# Substitutions in a minibinder against an archease domain-containing protein

An arginine projecting from a β-strand, flanked by small hydrophobic residues, is the most distinctive feature of this site on the archease domain-containing protein from unclassified Candidatus Rokubacteria. Every structure and binding outcome described here is a computational prediction, and none comes from an experiment.

Target sequence: MEVVGDDLDDLFATAARAVAEVMVDPATVRRVIERDVELAAPSLDLLLYDWLSELIYLKDAEQLVFPDAEVRVRGEAPCRLAARLRGDVLDRARAALRADPKAVTFHRFALEPYAGGWRARVVIDV

Starting 70-residue minibinder: QSSDDEVYELLIFVLKDPSEKERTIREVLREFSGGPTIRVERLGPNMLLFIREPLTKEELAEAEARRAAQ

A model of the two together, with the target as the first chain:
């Protein structure tokens, strides 16, 4: 039986949740705004980098935070991502903003198989 | 130039075997022993997220000195 091939989908969704966790407590964010995102990259690690950079961009450009993501990662060279994000506007007057990330970095960046699943390391400048 | 050199470090796991969660947590916490606080989030049956809290300038300098000494 083939292991369900959704482990990368789960990793990318968890990474998006991680960025939201850096910014706010996700329990305080309504899921009333939806955005669709499509990305392509030459490799999975670059795709992950671009994915998380897009989330920071949406925060900077539109003041949106998205704790929830449904993600599909498919293909090789290029790798492709399609995602649906759910979240809300950052309400600085009411929200306990934890941190305001500036950028994803390549410092010690890693995305690799781990014990039959996946592991990633991402360093974010604040 | 910015005087604020703080970083967050994120470790993200999707585990094939959920029974490995506790061992994985112990291993990560051991790696970070003696350092900045690390927050652990359990996200569903198979997923772990570790968030290393940002370092102050003093803590960053100490961490870099320790790494250079290794």
């Amino acid at each position: 039986m083939e292991v369900v091939g959704d482990d990368l989908d789960d990793l990318f969704a968890t990474a998006a949740r991680a960025v939201a966790e850096v910014m706010v407590d996700p329990a305080t964010v309504r899921r009333v705004i939806e955005r669709d995102v499509e990305l392509a990259a030459p490799s999975l690690d670059l795709l992950l980098y671009d994915w998380l950079s897009e989330l920071i961009y949406l925060k900077d450009a539109e003041q949106l935070v998205f704790p929830d993501a449904e993600v599909r990662v498919r293909g090789e060279a290029p790798c492709r991502l399609a995602a649906r994000l759910r979240g809300d506007v950052l309400d600085r007057a009411r929200a306990a903003l934890r941190a305001d990330p500036k950028a994803v970095t390549f410092h010690r960046f890693a995305l690799e198989p781990y014990a039959g699943g996946w592991r990633a390391r991402v360093v974010i400048d604040v | 130039q910015s005087s604020d050199d703080e970083v967050y470090e994120l470790l993200i796991f999707v585990l094939k075997d959920p029974s490995e969660k506790e061992r994985t947590i112990r291993e990560v916490l051991r790696e970070f022993s003696g350092g900045p606080t690390i927050r652990v989030e359990r996200l569903g049956p198979n997923m772990l997220l570790f968030i290393r809290e940002p370092l102050t300038k003093e803590e960053l300098a100490e961490a870099e000195a320790r790494r250079a000494a290794q």

The arginine is target R121. The binder's first strand pairs with the strand that carries it, through backbone hydrogen bonds to target W118, A120, V122, I124 and V126. Binder Y8, L10, I12 and V14 point toward the largely hydrophobic surface between that strand and a target helix, while binder E9, L11 and F13 face target R121, R119 and Y114. The binder's second and third strands lie against the target helix.

## Trial 1: L10W, I12V and F13I

Together, L10W, I12V and F13I are predicted to be strongly deleterious relative to the starting design, the first incumbent. All lie in the first strand. The tryptophan retains the leucine's contacts with target V122 and I124 and also reaches A18, V19 and V22, whereas the valine gives up packing against target A15 and A120. Binder I13 still meets target Y114 and R119.

Binder E41 and L49 lose their packing with target E21, so the bulky indole may be pushing the sheet away from the helix.

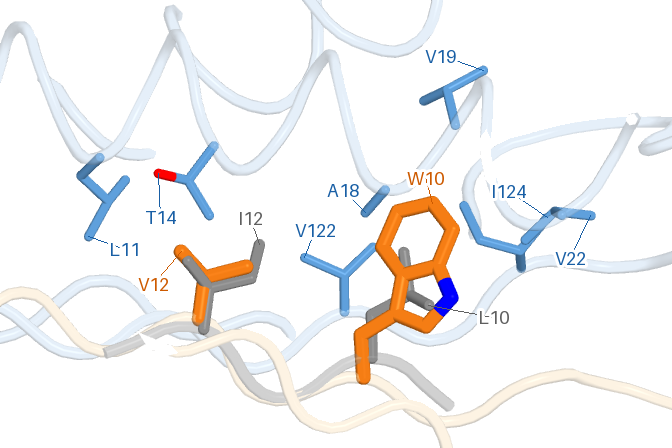
L10W and I12V near target L11, T14, A18, V22 and V122, with old side chains in gray, new ones in orange and target residues in blue. Here and below, any dashes link polar atoms that lie close in one sampled model; the text counts only contacts that most of the models share.

## Trial 2: E6V, E9D and I51L

Predicted affinity falls sharply with E6V, E9D and I51L. Binder position 6, in the loop before the first strand, loses its backbone hydrogen bond to target V126. The shorter D9 preserves the salt bridge to target R121 but no longer lies against that side chain. In the third strand, L51 loses contact with target E21, and the hydrogen bond from binder R39 to that residue's backbone also disappears. The cost may reflect loosening at several places at once.

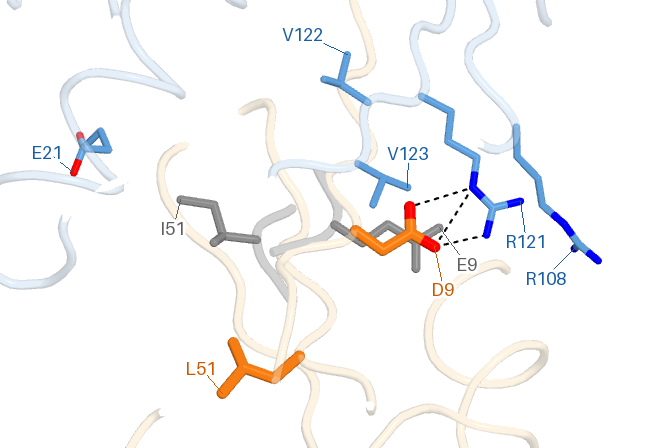
E9D and I51L with target E21, R108, R121 and V123.

## Trial 3: F13P and L43P

The substitutions F13P and L43P are predicted to be damaging. Binder P13 keeps contact with target Y114 but not R119, and P43, in the second strand, leaves target R17 and only grazes T14. Binder I12 also loses packing with target L11 and A120. Proline lacks an amide hydrogen and restricts the backbone, so distortion of the strands is a plausible cause.

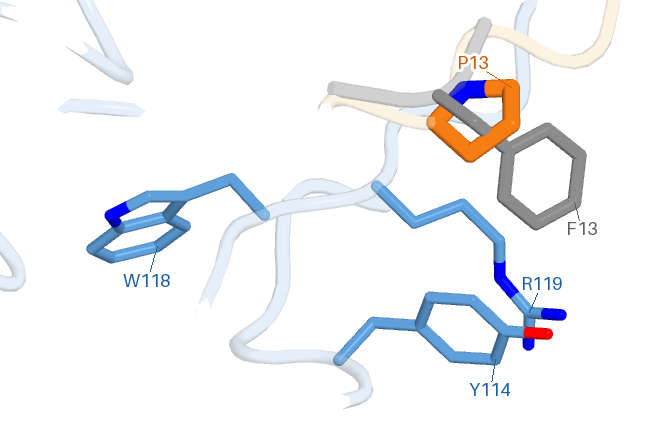
F13P beside target Y114, W118 and R119.

## Trial 4: K16L and R39E

With K16L and R39E, predicted affinity falls steeply. In the incumbent, loop residue K16 rests against target G116, and second-strand R39 forms a salt bridge with target E21 and a hydrogen bond to its backbone. The variant cannot be placed reliably, so its contacts are unknown. A glutamate at position 39 would be expected to repel target E21, although removing the lysine may also contribute.

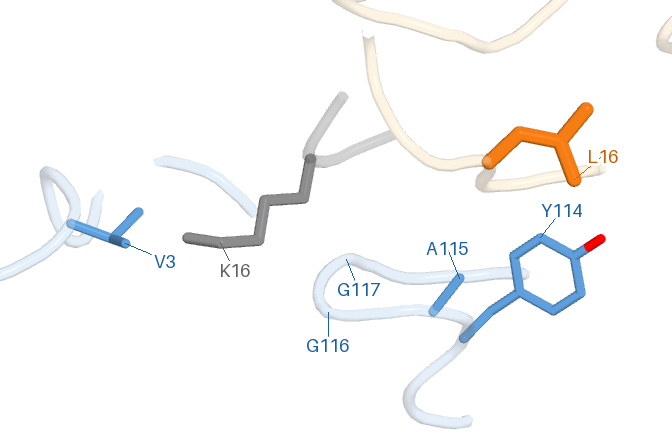
K16L, with the variant laid onto the earlier design's pose, near target Y114, A115 and G116.

## Trial 5: S2N, Y8H and I12E

The combination of S2N, Y8H and I12E is predicted to be severely damaging. Binder S2 only brushes target K102, but Y8 lies against target V22, A99 and V126, and I12 sits among target L11, T14 and A15. No dependable binding arrangement emerges for the variant. Burying a carboxylate at position 12 is probably costly, and histidine offers less hydrophobic surface than tyrosine.

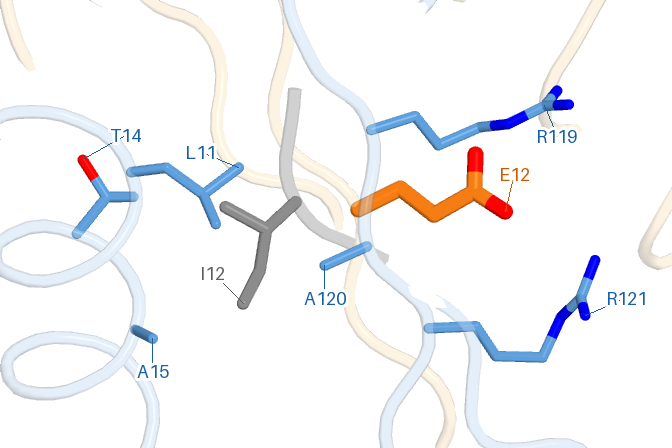
I12E, with the variant superimposed on the earlier design's pose, among target L11, T14, A15 and A120.

## Trial 6: L11D, I12Y and I51N

Introducing L11D, I12Y and I51N is predicted to be highly deleterious. These replace aliphatic side chains that meet target R121, the patch around target A15, and target E21, respectively. The variant's position on the target is again uncertain. Tyrosine may be too large for the space at position 12, and aspartate and asparagine generally favor strands less than the residues they replace.

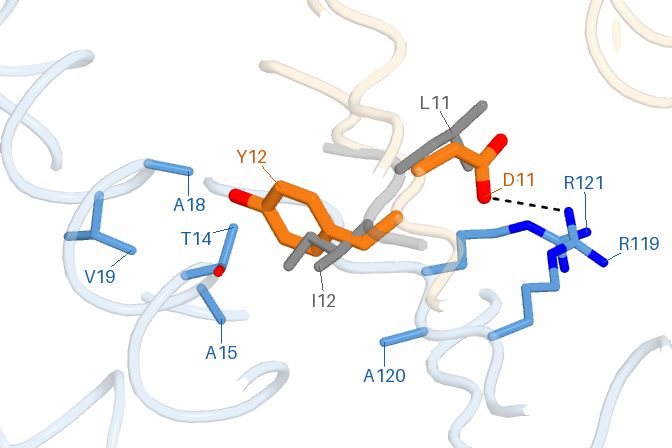
I12Y and L11D with target T14, A15, A18, R119 and R121.

## Trial 7: L10I and K57M

Predicted affinity rises with L10I and K57M, and this variant becomes the incumbent. Binder I10 retains the backbone hydrogen bond to target V122 and the packing with V122 and I124, while adding target A18. In the binder's second helix, M57 reaches target H107, where the lysine had no stable contact.

Elsewhere, binder L15 gains target A115, K16 trades target G116 for a salt bridge with D7, and binder T24 hydrogen-bonds to target Y114. Binder I12 loses packing with target A120, and R39 loses its hydrogen bond to target E21. A compact, β-branched isoleucine plausibly suits the paired strand, but its effect cannot be separated from that of M57.

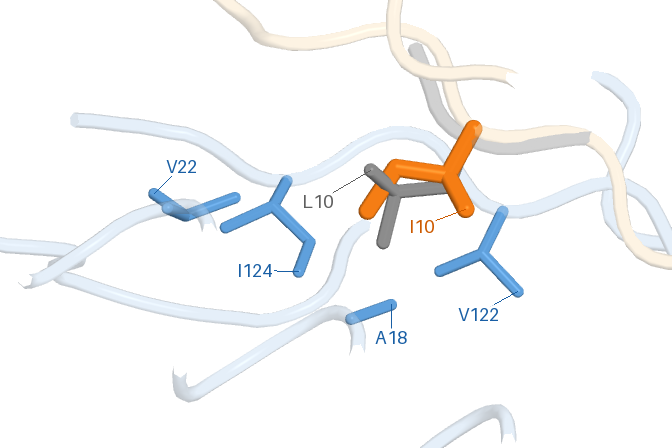
L10I among target A18, V22, V122 and I124.

## Trial 8: L11E, E41A and E64L

Against the new incumbent, L11E, E41A and E64L are predicted to be deleterious. Binder E11 forms salt bridges with target R119 and R121, and A41 removes a second-strand negative charge close to target E21. Both changes look favorable locally. However, second-helix L64 loses the glutamate's hydrogen bond to target H107 and salt bridge to R108, and binder L60 leaves target V123. Weaker engagement of this helix may outweigh the new charge pairs, including one between binder E9 and target R108.

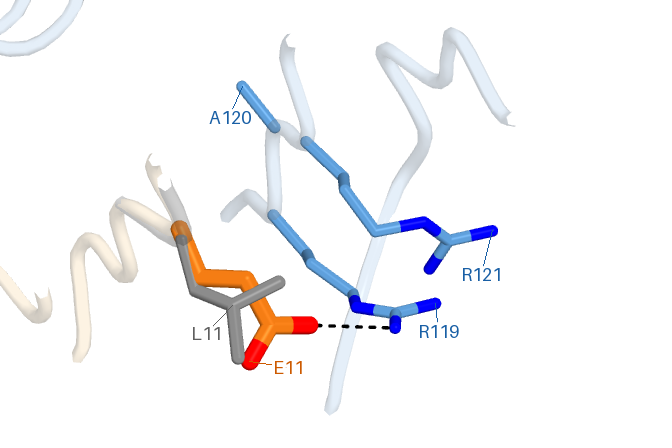
L11E beside target R119, A120 and R121.

## Trial 9: E9H and L49A

A large fall in predicted affinity follows E9H and L49A. Binder H9 lies against target R121 and V123 but lacks the glutamate's salt bridge to R121. In the third strand, A49 scarcely reaches target A18, which the leucine covered. The recently gained contacts with target A115, D7 and Y114 also disappear. Losing a charge pair, leaving a hydrophobic gap, or both could explain the result.

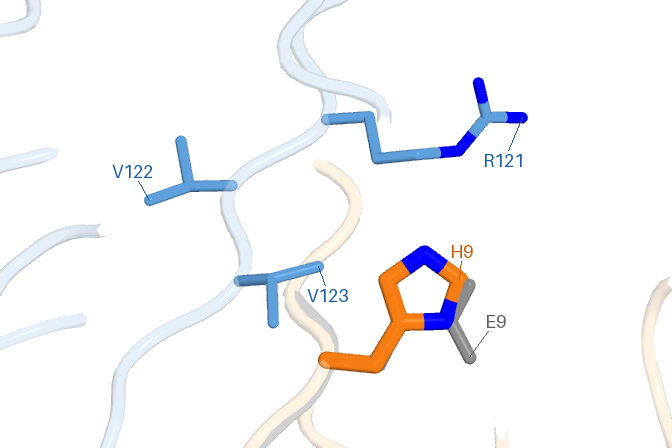
E9H alongside target R121, V122 and V123.

## Trial 10: D4N, M47F and I51L

The set D4N, M47F and I51L is predicted to be strongly damaging. Binder loop position 4 has no stable target contact in either form. In the third strand, F47 still meets target D10, and L51 still meets target E21. Binder L15 and T24 lose their contacts with target A115 and Y114, respectively, but these modest changes do not explain so large an effect.

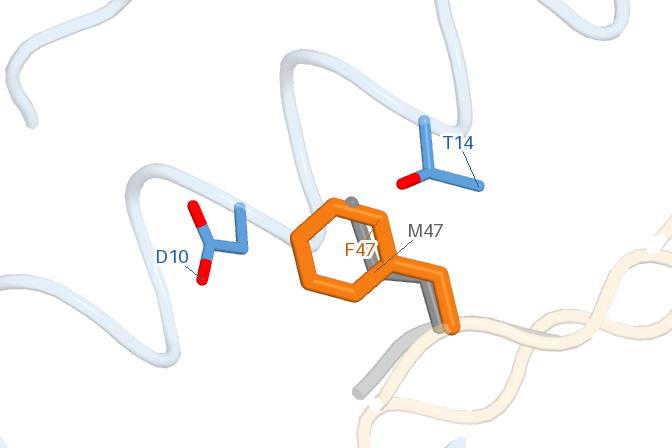
M47F near target D10 and T14.

## Trial 11: E6M, F13I and E64A

Combining E6M, F13I and E64A is predicted to be neutral, and the incumbent stays. Binder M6 preserves the backbone hydrogen bond to target V126, and I13 preserves packing with target Y114 and R119, suggesting that position 13 does not require a ring. Binder A64 gives up the polar contacts with target H107 and R108, while binder E9 picks up a salt bridge to R108. The E64 contacts therefore appear dispensable in this combination, which cautions against blaming their loss alone for trial 8.

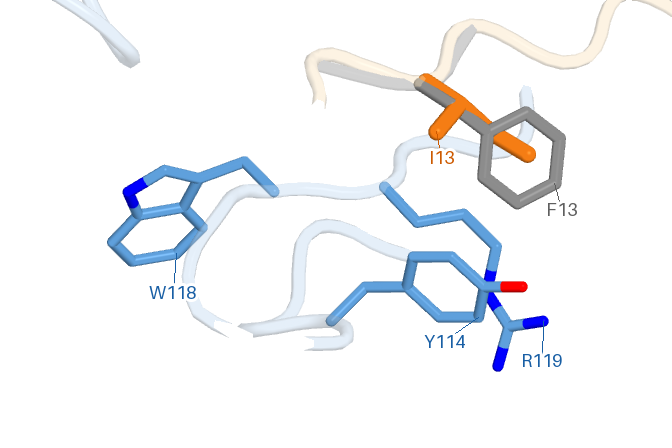
F13I beside target Y114, W118 and R119.

## Trial 12: E31L, M47I and A61E

Jointly, E31L, M47I and A61E are predicted to be beneficial, and all are carried forward. Binder I47 contacts target T14 as well as D10. Position 31, in the first helix, has no stable target contact before or after, and second-helix E61 only skims target H107. Binder E41 gains a salt bridge with target R17.

Better coverage of the target helix is a reasonable explanation, though no substitution is isolated. The contacts of binder L15, K16 and T24 with target A115, D7 and Y114 are lost here, so they seem inessential.

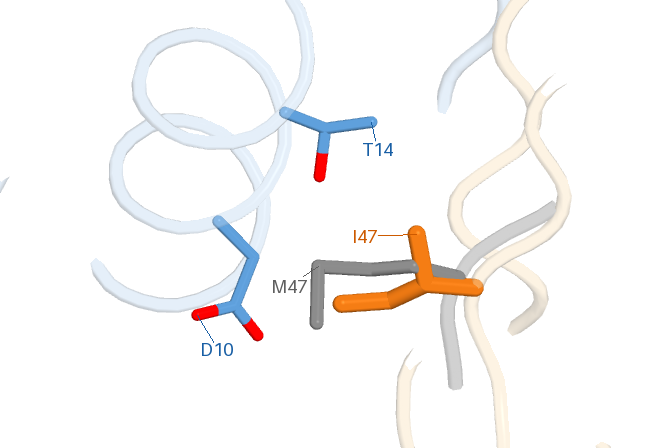
M47I near target D10 and T14.

## Trial 13: I10M and L11M

Predicted affinity falls when I10M and L11M are added to this incumbent. Binder M10 reaches the same target residues as isoleucine, so contact with target A18 is apparently not sufficient in itself. Binder M11 leaves target R121 and only brushes A120. Binder E9 shifts its packing from target R121 to V123, and the salt bridge from binder E41 to target R17 is lost. Flexible methionines may hold this part of the strand less firmly.

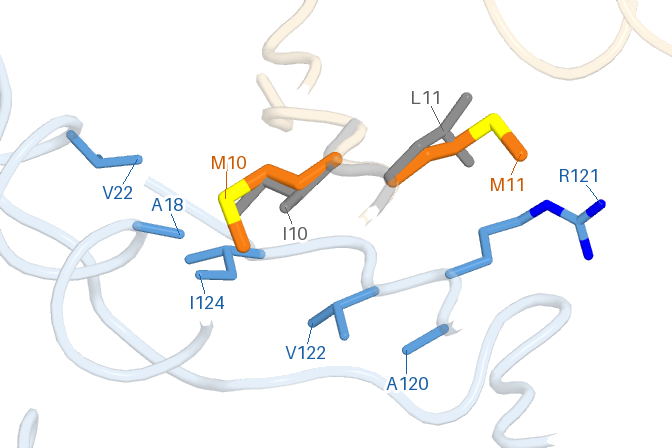
I10M and L11M with target A18, A120, R121, V122 and I124.

## Trial 14: T24V and L60K

The pair T24V and L60K is predicted to be damaging. First-helix position 24 is at the edge of contact with target Y114 in both forms. Binder L60 rests on target V123, whereas K60 finds no stable partner, and binder M57 and E64 both lose target H107. The leucine probably anchors the second helix on a hydrophobic spot poorly suited to a charged side chain.

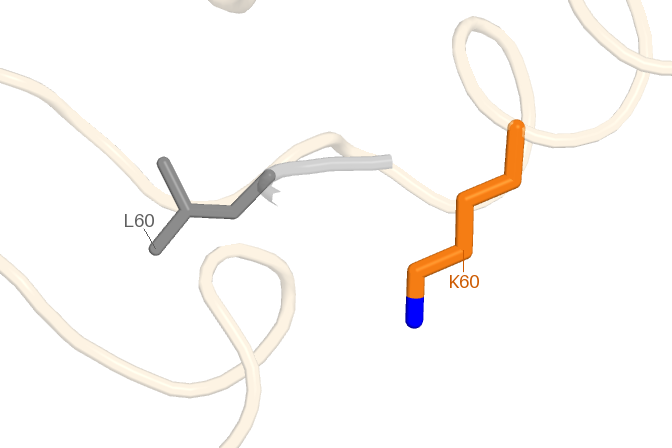
L60K, with the old binder laid onto the new pose and no target residue close enough to be drawn.

## Trial 15: L43R and E64L

With L43R and E64L, predicted affinity falls substantially. Binder R43 makes fuller contact with target T14 and R17 than leucine does, but places a positive charge beside R17. Binder L64 still touches target R108, yet loses the hydrogen bond to target H107 and the salt bridges to R108 and R121.

Although binder E61 now engages target H107, first-strand packing against target R121, V122 and D10 is reduced. Both charge repulsion and a leucine facing basic residues may contribute.

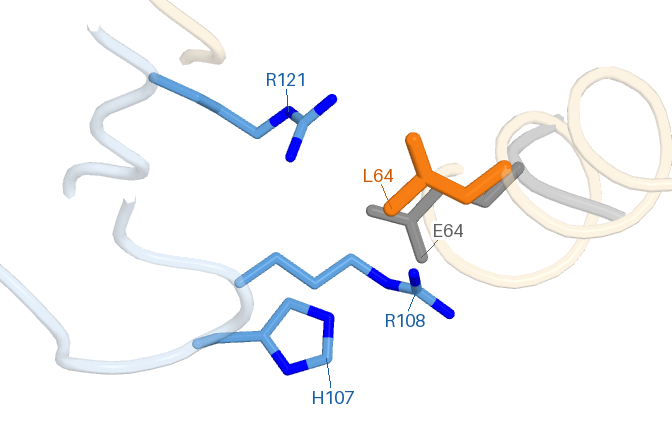
E64L near target H107, R108 and R121.

## Trial 16: I12M, L60E and E64Q

The substitutions I12M, L60E and E64Q are predicted to be strongly deleterious. Binder M12 gains packing with target A120 but loses target L11, and nearby I10 loses packing with target V122. Binder E60 exchanges the hydrophobic contact with target V123 for a salt bridge to R108, while Q64 retains only packing with target R108. As in trial 8, a new charge pair appears unable to offset the accompanying losses.

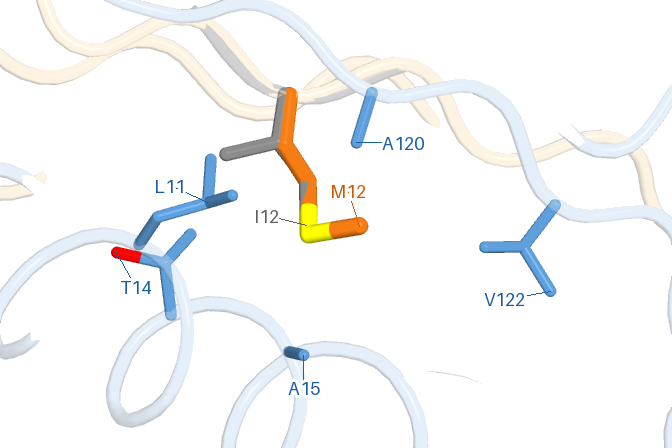
I12M among target L11, T14, A15, A120 and V122.

## Trial 17: E6P, T24V and R39K

Together, E6P, T24V and R39K are predicted to be tolerated, leaving the incumbent in place. Binder P6 maintains the backbone hydrogen bond with target V126 and adds packing against it, so this loop seems to accommodate proline. Binder V24 remains marginal to target Y114, and V7 loses contact with target I124. Binder K39 preserves the salt bridge to target E21, suggesting that either basic residue can serve there.

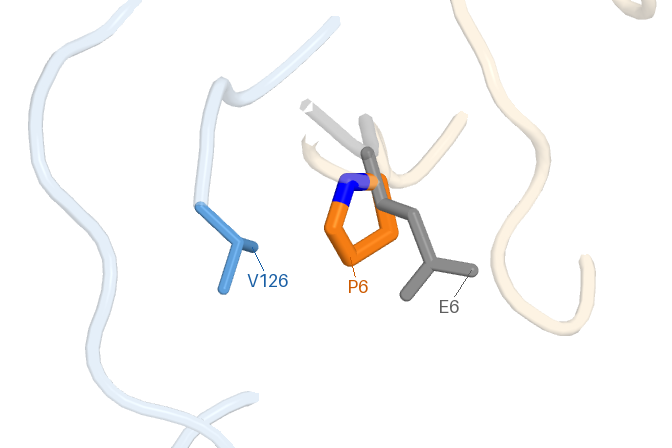
E6P beside target V126.

## The design with L10I, E31L, M47I, K57M and A61E

The best design overall is the variant from trial 12, which also carries the substitutions from trial 7. Its predicted binding is better than that of the starting design, and its interface is modelled with confidence.

Final sequence: QSSDDEVYEILIFVLKDPSEKERTIREVLRLFSGGPTIRVERLGPNILLFIREPLTMEELEEAEARRAAQ

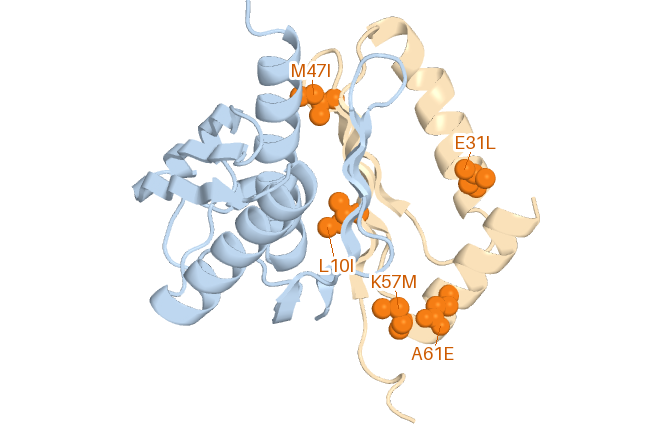
The whole final complex, with the target in pale blue, the binder in pale orange and side chains that differ from the start as orange spheres.

## What the target wants from a binder

The predictions favor an unbroken backbone pairing between binder residues 6 to 14 and target W118 to V126. On the face toward the target helix, they favor hydrophobic side chains: binder Y8, I10, I12 and V14. Variants with tryptophan or methionine at position 10, or with any tested replacement of I12, fare worse. On the other face, binder E9 and L11 provide charge pairing and packing for target R121, while position 13 accepts phenylalanine or isoleucine.

Around this strand, the predictions favor aliphatic binder residues I47, L49 and I51 over the target helix, a positive charge at position 39 for target E21, and binder L60 on target V123. Binder M57 and E64 engage target H107, although alanine at 64 is tolerated in one combination. Loop position 6 appears permissive as long as its backbone hydrogen bond survives.

The predictions disfavor proline within the strands, charged residues at hydrophobic positions 12 and 60, a shortened side chain at 49, an acid at 39 and arginine at 43. They also disfavor trading existing packing for new salt bridges. Because every trial combines substitutions, each of these single-position preferences remains an inference.